# Substitutions in a minibinder against a cyprinoid pyrin domain-containing protein

The site on this pyrin domain-containing protein from Cyprinoidei posed a problem of mixed chemistry. Its helices displayed hydrophobic side chains beside charged and amide groups, so a binder had to cover nonpolar surface without depriving polar neighbours of their partners.

Target sequence: MGIFSLILLVNSLKELLEAELKEFQWHLQKDHECISKSDMEKQNRVKTVDKIMACFRPEEAVKITVDILRKMNQNNLAEQLENKHKKGNV

Starting minibinder: SPEEEYLRNKKLMQKYLKELAKAFKAKKVDEAILRKAYRVVQLTDDVGTSRDDGIELLENTSKYHATGDDKYRKKALKKIKKFQKELNQ

Backbone model:
């Protein structure tokens, strides 16, 4: 179940402003067929993470999240998430 | 019905809060506390409680699991007691 990946993703998404969360969700549904536009409608951070983890293995879920954050120029958050994942830290 | 769904989710959240409180009182640091804290977070909106409080519970549970530092256990218990009061009143 990748509980540590779940926690890492929640911790990353909580740092986004509401407008940034919507941009993240737009990239998520645009880039990945498993996640539709309707899946992201009015979704909070926790439900967004739940959908990512339902669609992808833990290691892929982290990679996808890092990639989207970098597309959004959230490079510090992307680096923090990637480093915590590599160290096995939450 | 919406009322039945709310009551089911409330009962489920109360169950996880009770199990978490018991685990924290026993000073357990296993992965089970993480899974139960996450399930509580998933239920917060469904029962009309604070999602931010749920995330704080998860953060303190995670830090307790990682460090064993009692301050995080106490902070997590404080949030659990807050939720239990909200759901029982």
């Amino acid at each position: 179940m990748g509980i540590f990946s779940l926690i890492l993703l929640v911790n990353s998404l909580k740092e986004l402003l509401e407008a940034e969360l919507k941009e993240f969700q737009w990239h998520l549904q645009k880039d990945h067929e498993c996640i539709s536009k309707s899946d992201m409608e009015k979704q909070n951070r926790v439900k967004t993470v739940d959908k990512i983890m339902a669609c992808f293995r833990p290691e892929e879920a982290v990679k996808i999240t890092v990639d989207i954050l970098r597309k959004m120029n959230q490079n510090n958050l992307a680096e923090q998430l990637e480093n915590k994942h590599k160290k096995g830290n939450v | 019905s919406p009322e039945e769904e709310y009551l089911r989710n409330k009962k489920l959240m109360q169950k996880y809060l009770k199990e978490l409180a018991k685990a924290f009182k026993a000073k357990k640091v296993d992965e089970a506390i993480l899974r139960k804290a996450y399930r509580v977070v998933q239920l917060t909106d469904d029962v009309g409680t604070s999602r931010d409080d749920g995330i704080e519970l998860l953060e303190n549970t995670s830090k307790y699991h990682a460090t064993g530092d009692d301050k995080y256990r106490k902070k997590a218990l404080k949030k659990i007691k807050k939720f239990q009061k909200e759901l029982n009143q």

Every structure described here, like every gain or loss in binding, was computed rather than measured. The binder faced the target with helices 2 and 3. Each variant was made from, and compared with, the best design so far, called the incumbent. Residues belong to the binder unless assigned to the target.

## p.Leu34Lys/p.Arg51Pro

Leu34 in helix 2 rested against target Phe4 and Ile7, while Arg51 in helix 3 touched target Asn44. The variant was predicted to perform worse than the incumbent. It could not be placed reliably on the target. A charge beside hydrophobic residues or a proline within a helix could each have been responsible.

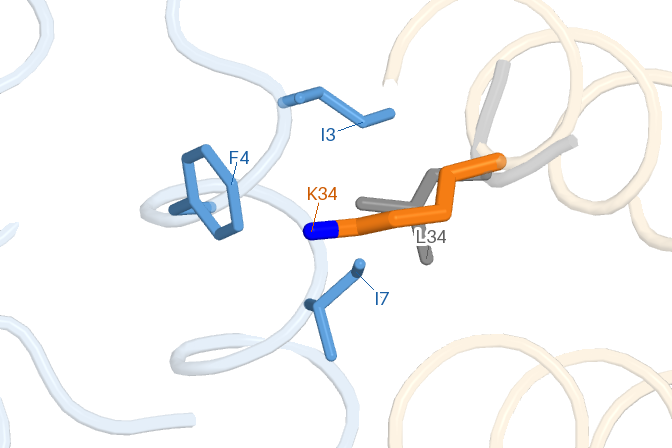
p.Leu34Lys is overlaid on the earlier pose, with the old side chain gray, the new one orange, and target Ile3, Phe4 and Ile7 blue. The close-ups each come from a single predicted structure, whose polar contacts are dashed; the text follows the consensus of the predictions, so the two can differ.

## p.Glu59Gln/p.His65Trp

In helix 3, Glu59 formed a salt bridge with target Lys14, and His65 lay against target Phe4. The expected effect of the pair was stronger binding, and both were carried forward. Gln59 hydrogen-bonded to target Asn11 and Trp65 retained target Phe4, while Ile55 and Ser62 reached target Lys14 and Val90, respectively. The amide's hydrogen bond or the broader aromatic ring may have helped, but neither substitution was tested alone.

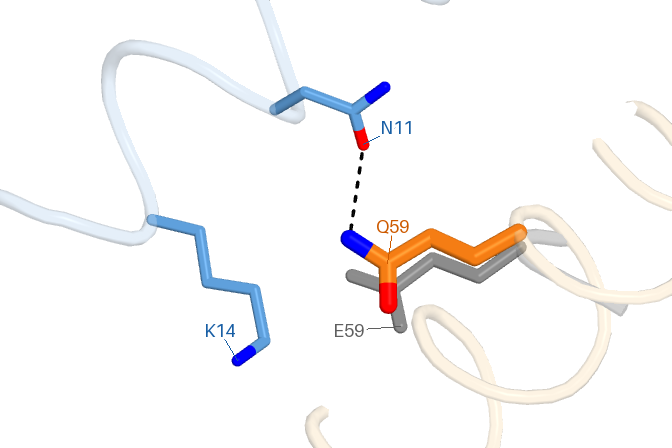
p.Glu59Gln is shown with target Asn11 and Lys14.

## p.Lys27Gly

Lys27 occupied a loop and made no lasting target contact. With glycine there, the modelled binder appeared to bind more tightly and became the incumbent. Gly27 likewise lacked a steady partner, although Trp65 gained contact with target Val90. Glycine perhaps eased the loop's geometry; local contacts did not explain the gain.

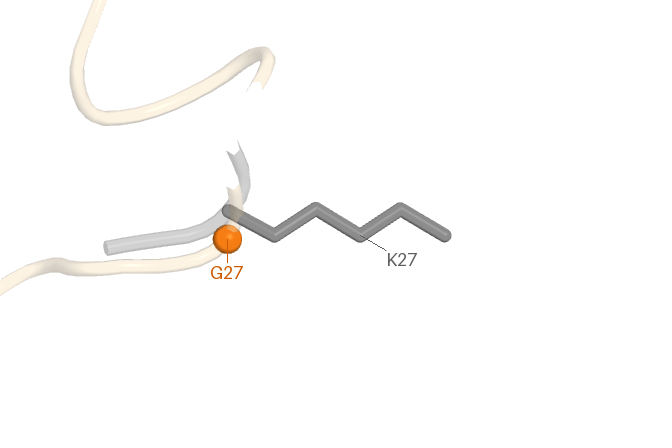
p.Lys27Gly is shown with no target residue near enough to draw.

## p.Gln42Lys

Gln42 in helix 2 hydrogen-bonded to target Asp50. When evaluated, lysine greatly hurt predicted binding. No dependable bound arrangement emerged. Although lysine could in principle pair with aspartate, the amide's length and geometry probably mattered more than opposite charge.

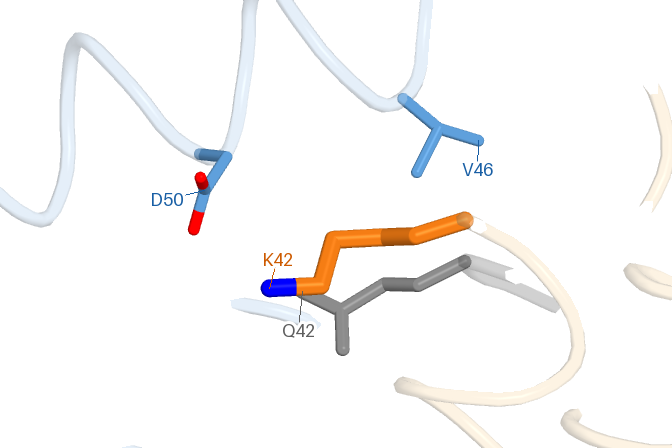
p.Gln42Lys is shown with target Val46 and Asp50.

## p.Ser62Met

Ser62 in helix 3 touched target Ile7 and Val90. The methionine variant was computed to perform far worse than the incumbent. Its position on the target was uncertain, possibly because the longer side chain crowded a closely fitting spot.

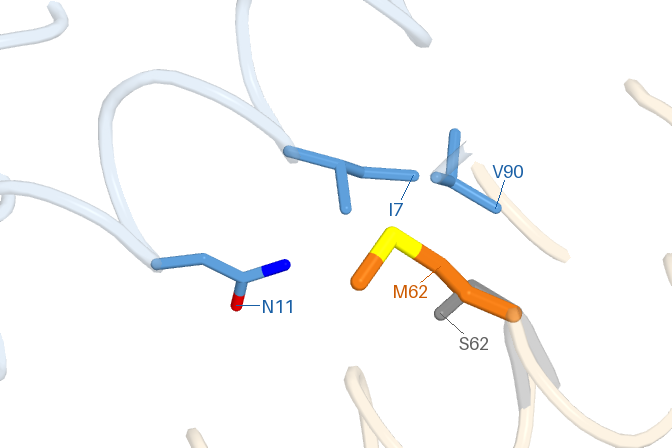
p.Ser62Met is overlaid on the earlier pose beside target Ile7, Asn11 and Val90.

## p.Gln59Trp

Gln59 hydrogen-bonded to target Asn11 and leaned against target Lys14. The predicted effect of tryptophan was much weaker binding. Modelling gave no trustworthy complex. The bulky indole probably could not reproduce the amide's hydrogen bond in the available space.

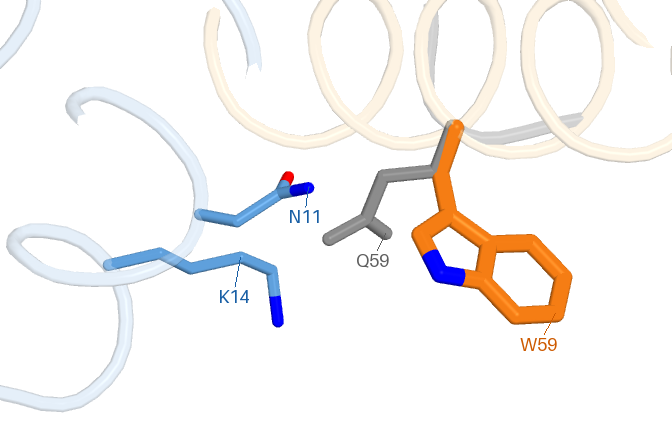
p.Gln59Trp is overlaid on the earlier pose beside target Asn11 and Lys14.

## p.Arg35Tyr

Arg35 in helix 2 lay against target Ile3. With tyrosine, the modelled binder appeared to bind far less tightly. Its placement was unresolved. A rigid ring may have been a poor replacement for a long, flexible, positively charged side chain.

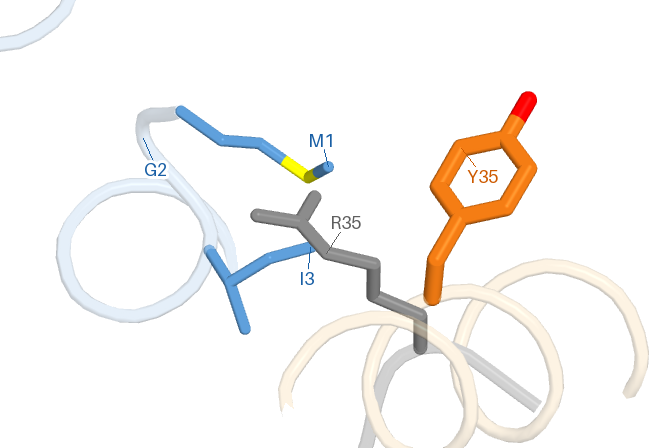
p.Arg35Tyr is shown with target Met1, Gly2 and Ile3.

## p.Gln59His

Histidine replaced the glutamine that engaged target Asn11 and Lys14. On evaluation, the substitution hurt computed binding. His59 only grazed those residues, and Trp65 lost target Val90. The ring, though polar, seemingly lacked the amide's reach or orientation.

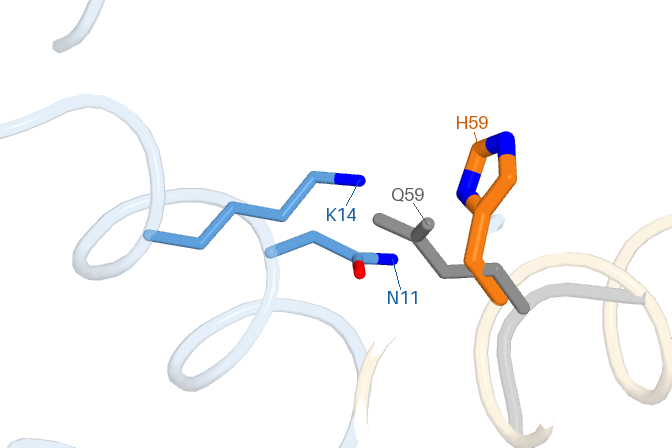
p.Gln59His is shown with target Asn11 and Lys14.

## p.Arg35Leu

Leucine took the place of Arg35, the neighbour of target Ile3. This variant was predicted to fare much worse than the incumbent. No reliable binding mode was found. Hydrophobicity alone seemed insufficient, which suggested a role for arginine's length or charge that its contacts did not reveal.

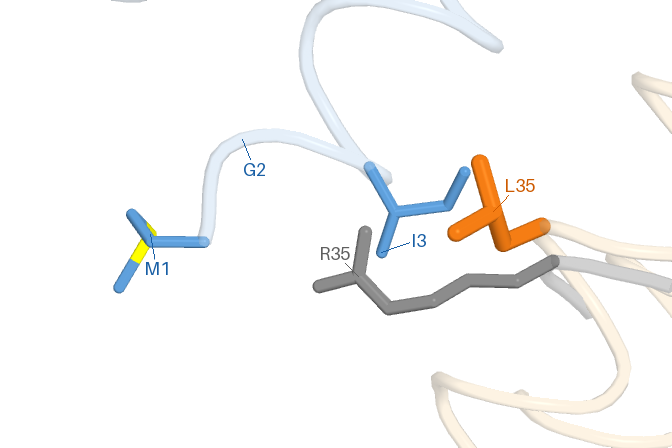
p.Arg35Leu is shown with target Met1, Gly2 and Ile3.

## p.Tyr38Ile/p.Val41Phe

In helix 2, Tyr38 covered target Ile3, Leu6 and Val10 and hydrogen-bonded to target Asp50, while Val41 met target Val46. The expected result was far weaker binding. The complex could not be modelled with confidence. Loss of the phenol, crowding by phenylalanine, or both could have accounted for this.

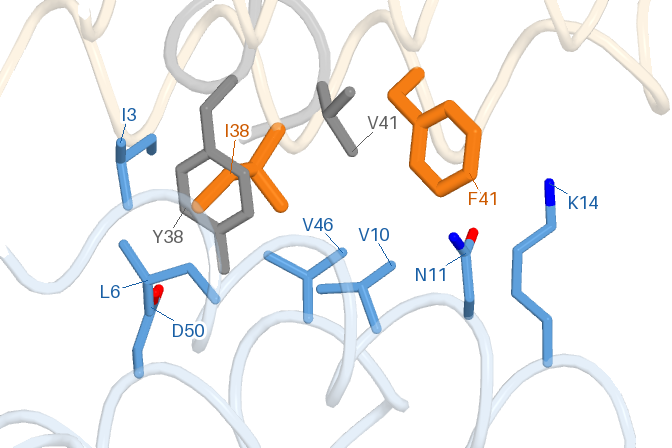
p.Tyr38Ile/p.Val41Phe is shown with target residues including Ile3, Leu6, Val10, Val46 and Asp50.

## p.Ile33Ser/p.Arg35Glu

Ile33 in helix 2 had no persistent target partner, whereas Arg35 touched target Ile3. With both replaced, the binder was predicted to hold the target far less tightly. Its orientation remained doubtful. The result fitted a preference for arginine at position 35, although serine might also have destabilized the helix.

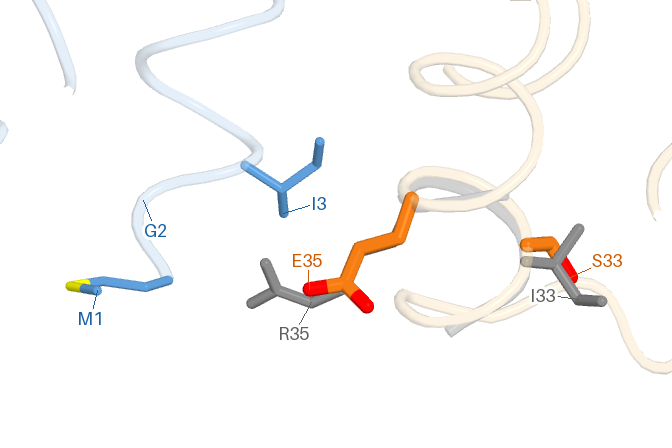
p.Ile33Ser/p.Arg35Glu is overlaid on the earlier pose beside target Met1, Gly2 and Ile3.

## p.Arg51Glu

Arg51 contacted target Asn44 and Val46 and lay near the positive charge of target Arg45. When evaluated, glutamate greatly helped predicted binding, and this variant became the incumbent. Glu51 nestled against target Asn44 and Arg45, hydrogen-bonding to the former and to the backbone of target Arg45 and Val46.

Elsewhere, Asp46 gained a salt bridge to target Lys47, Tyr38 reached target Val46, and Ile55 met target Arg45. Asp45 lost its hydrogen bond to target Asn44, and Trp65 left target Val90. Charge reversal probably relieved repulsion while supplying an acceptor for backbone NH groups.

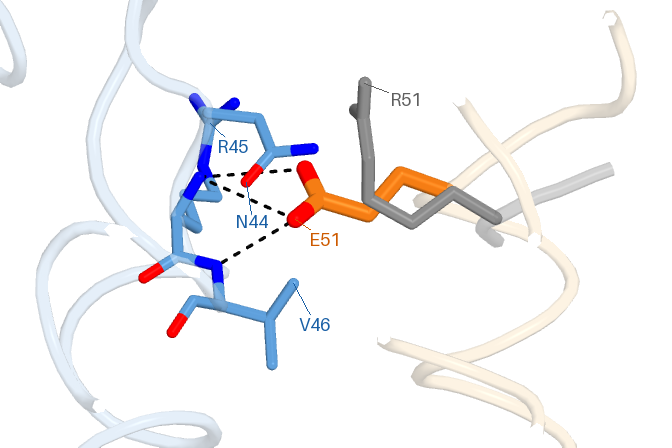
p.Arg51Glu is shown with target Asn44, Arg45 and Val46.

## p.Asp45Leu/p.Ile55Val

Asp45 in helix 2 now only brushed target Asn44, while Ile55 in helix 3 rested on target Val10, Lys14 and Arg45. The variant's computed performance fell far below the incumbent's. Leu45 remained marginal, and Val55 no longer reached target Arg45. Despite some new packing elsewhere, the Asp46 salt bridge and the Glu51 hydrogen bond to target Asn44 disappeared. Either substitution may have disturbed this polar network.

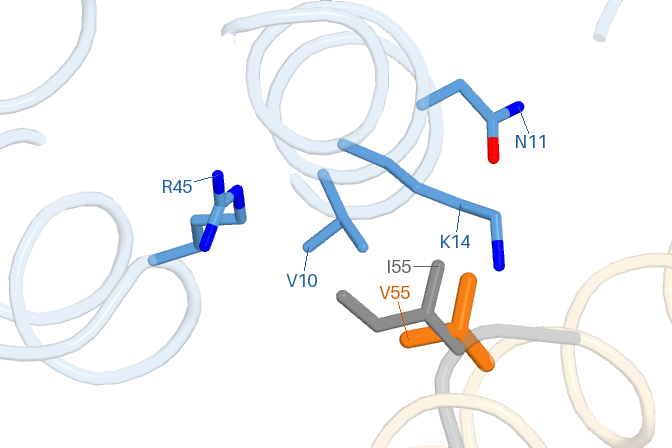
p.Ile55Val is shown with target Val10, Asn11, Lys14 and Arg45.

## p.Tyr38Leu/p.Gln42Thr

Tyr38 spanned target Ile3, Leu6, Val10 and Val46, and both it and Gln42 hydrogen-bonded to target Asp50. The predicted effect was much weaker binding. Leu38 kept only target Leu6, Thr42 scarcely reached target Val46, Lys47 and Asp50, and Glu51 lost its hydrogen bond to target Asn44. Depriving target Asp50 of both partners was a likely cause.

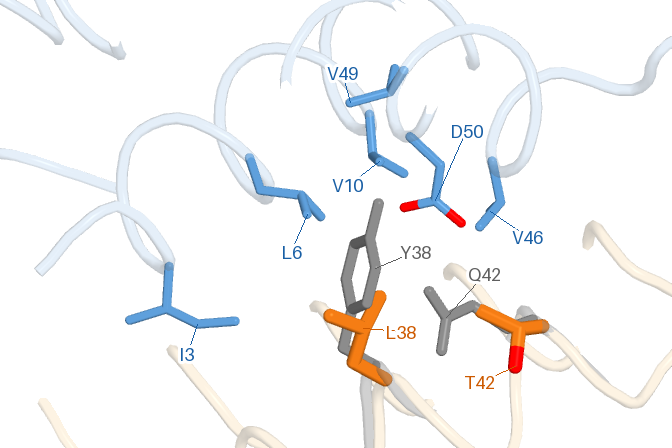
p.Tyr38Leu/p.Gln42Thr is shown with target Ile3, Leu6, Val10, Val46, Val49 and Asp50.

## p.Tyr38Leu

Here only Tyr38 was replaced, the residue that linked the target's hydrophobic patch with target Asp50. With leucine, the modelled binder appeared to bind less tightly. Leu38 again retained only target Leu6, Leu34 shifted from target Phe4 to target Ile3 and Ile7, and Gln42 gained target Val46. Tyrosine's ring and hydroxyl probably both contributed. The milder decline suggested that p.Gln42Thr had added its own cost in the preceding variant.

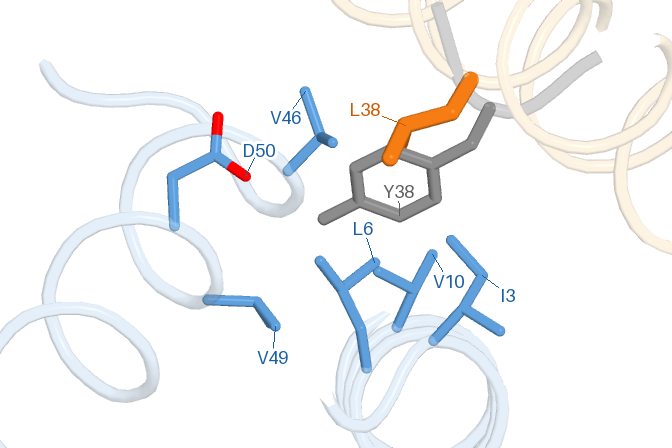
p.Tyr38Leu is shown with target Ile3, Leu6, Val10, Val46, Val49 and Asp50.

## p.Glu51Tyr

Glu51 hydrogen-bonded to target Asn44 and the adjoining target backbone. On evaluation, tyrosine severely hurt computed binding. Tyr51 lay against target Arg45 and Val46 without those bonds. Among other shifts, Asp52 lost its salt bridge to target Lys14, and Ile55 lost target Val10. Aromatic packing apparently could not replace the carboxylate's interactions.

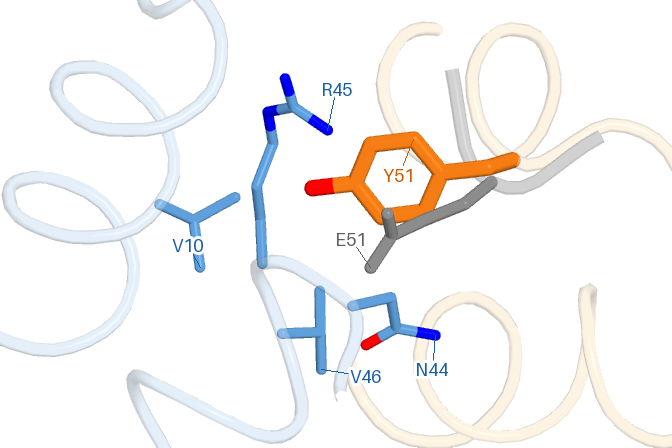
p.Glu51Tyr is shown with target Val10, Asn44, Arg45 and Val46.

## The final design and the target's preferences

The best design carried p.Lys27Gly/p.Arg51Glu/p.Glu59Gln/p.His65Trp. It ranked far above the start in predicted binding, and its interface was modelled with confidence.

Final sequence: SPEEEYLRNKKLMQKYLKELAKAFKAGKVDEAILRKAYRVVQLTDDVGTSEDDGIELLQNTSKYWATGDDKYRKKALKKIKKFQKELNQ

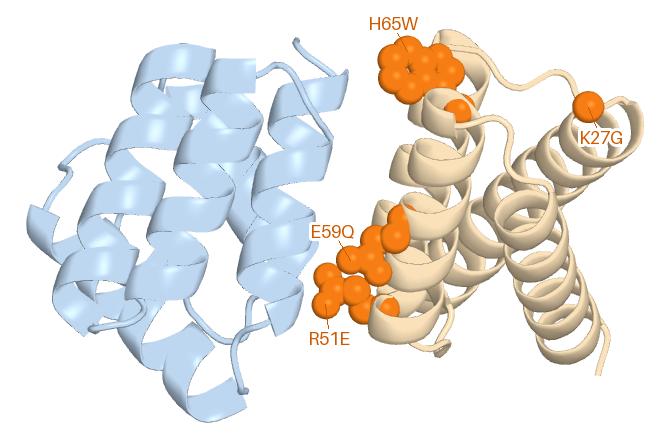
The final complex is shown with the target pale blue, the binder pale orange, and side chains differing from the start as orange spheres.

The predictions favored hydrophobic packing combined with well-placed polar groups. Glutamate at position 51 gave the clearest gain, engaging target Asn44 and the backbone beside it. Tyr38 supplied a broad ring and, with the Gln42 amide, hydrogen bonds to target Asp50. Arginine was preferred at position 35 beside target Ile3, glutamine at 59 beside target Asn11, small serine at 62, and glycine at loop position 27.

Leu34, Val41, Ile55, Leu58 and Trp65 covered nonpolar surface, while Asp46, Asp52 and Glu56 paired with target lysines, although none was tested individually. The predictions argued against positive charge near target Arg45, rings at positions 35, 51 or 59, a long side chain at 62, and trading the partners of target Asp50 for residues that could not reproduce their hydrogen bonds.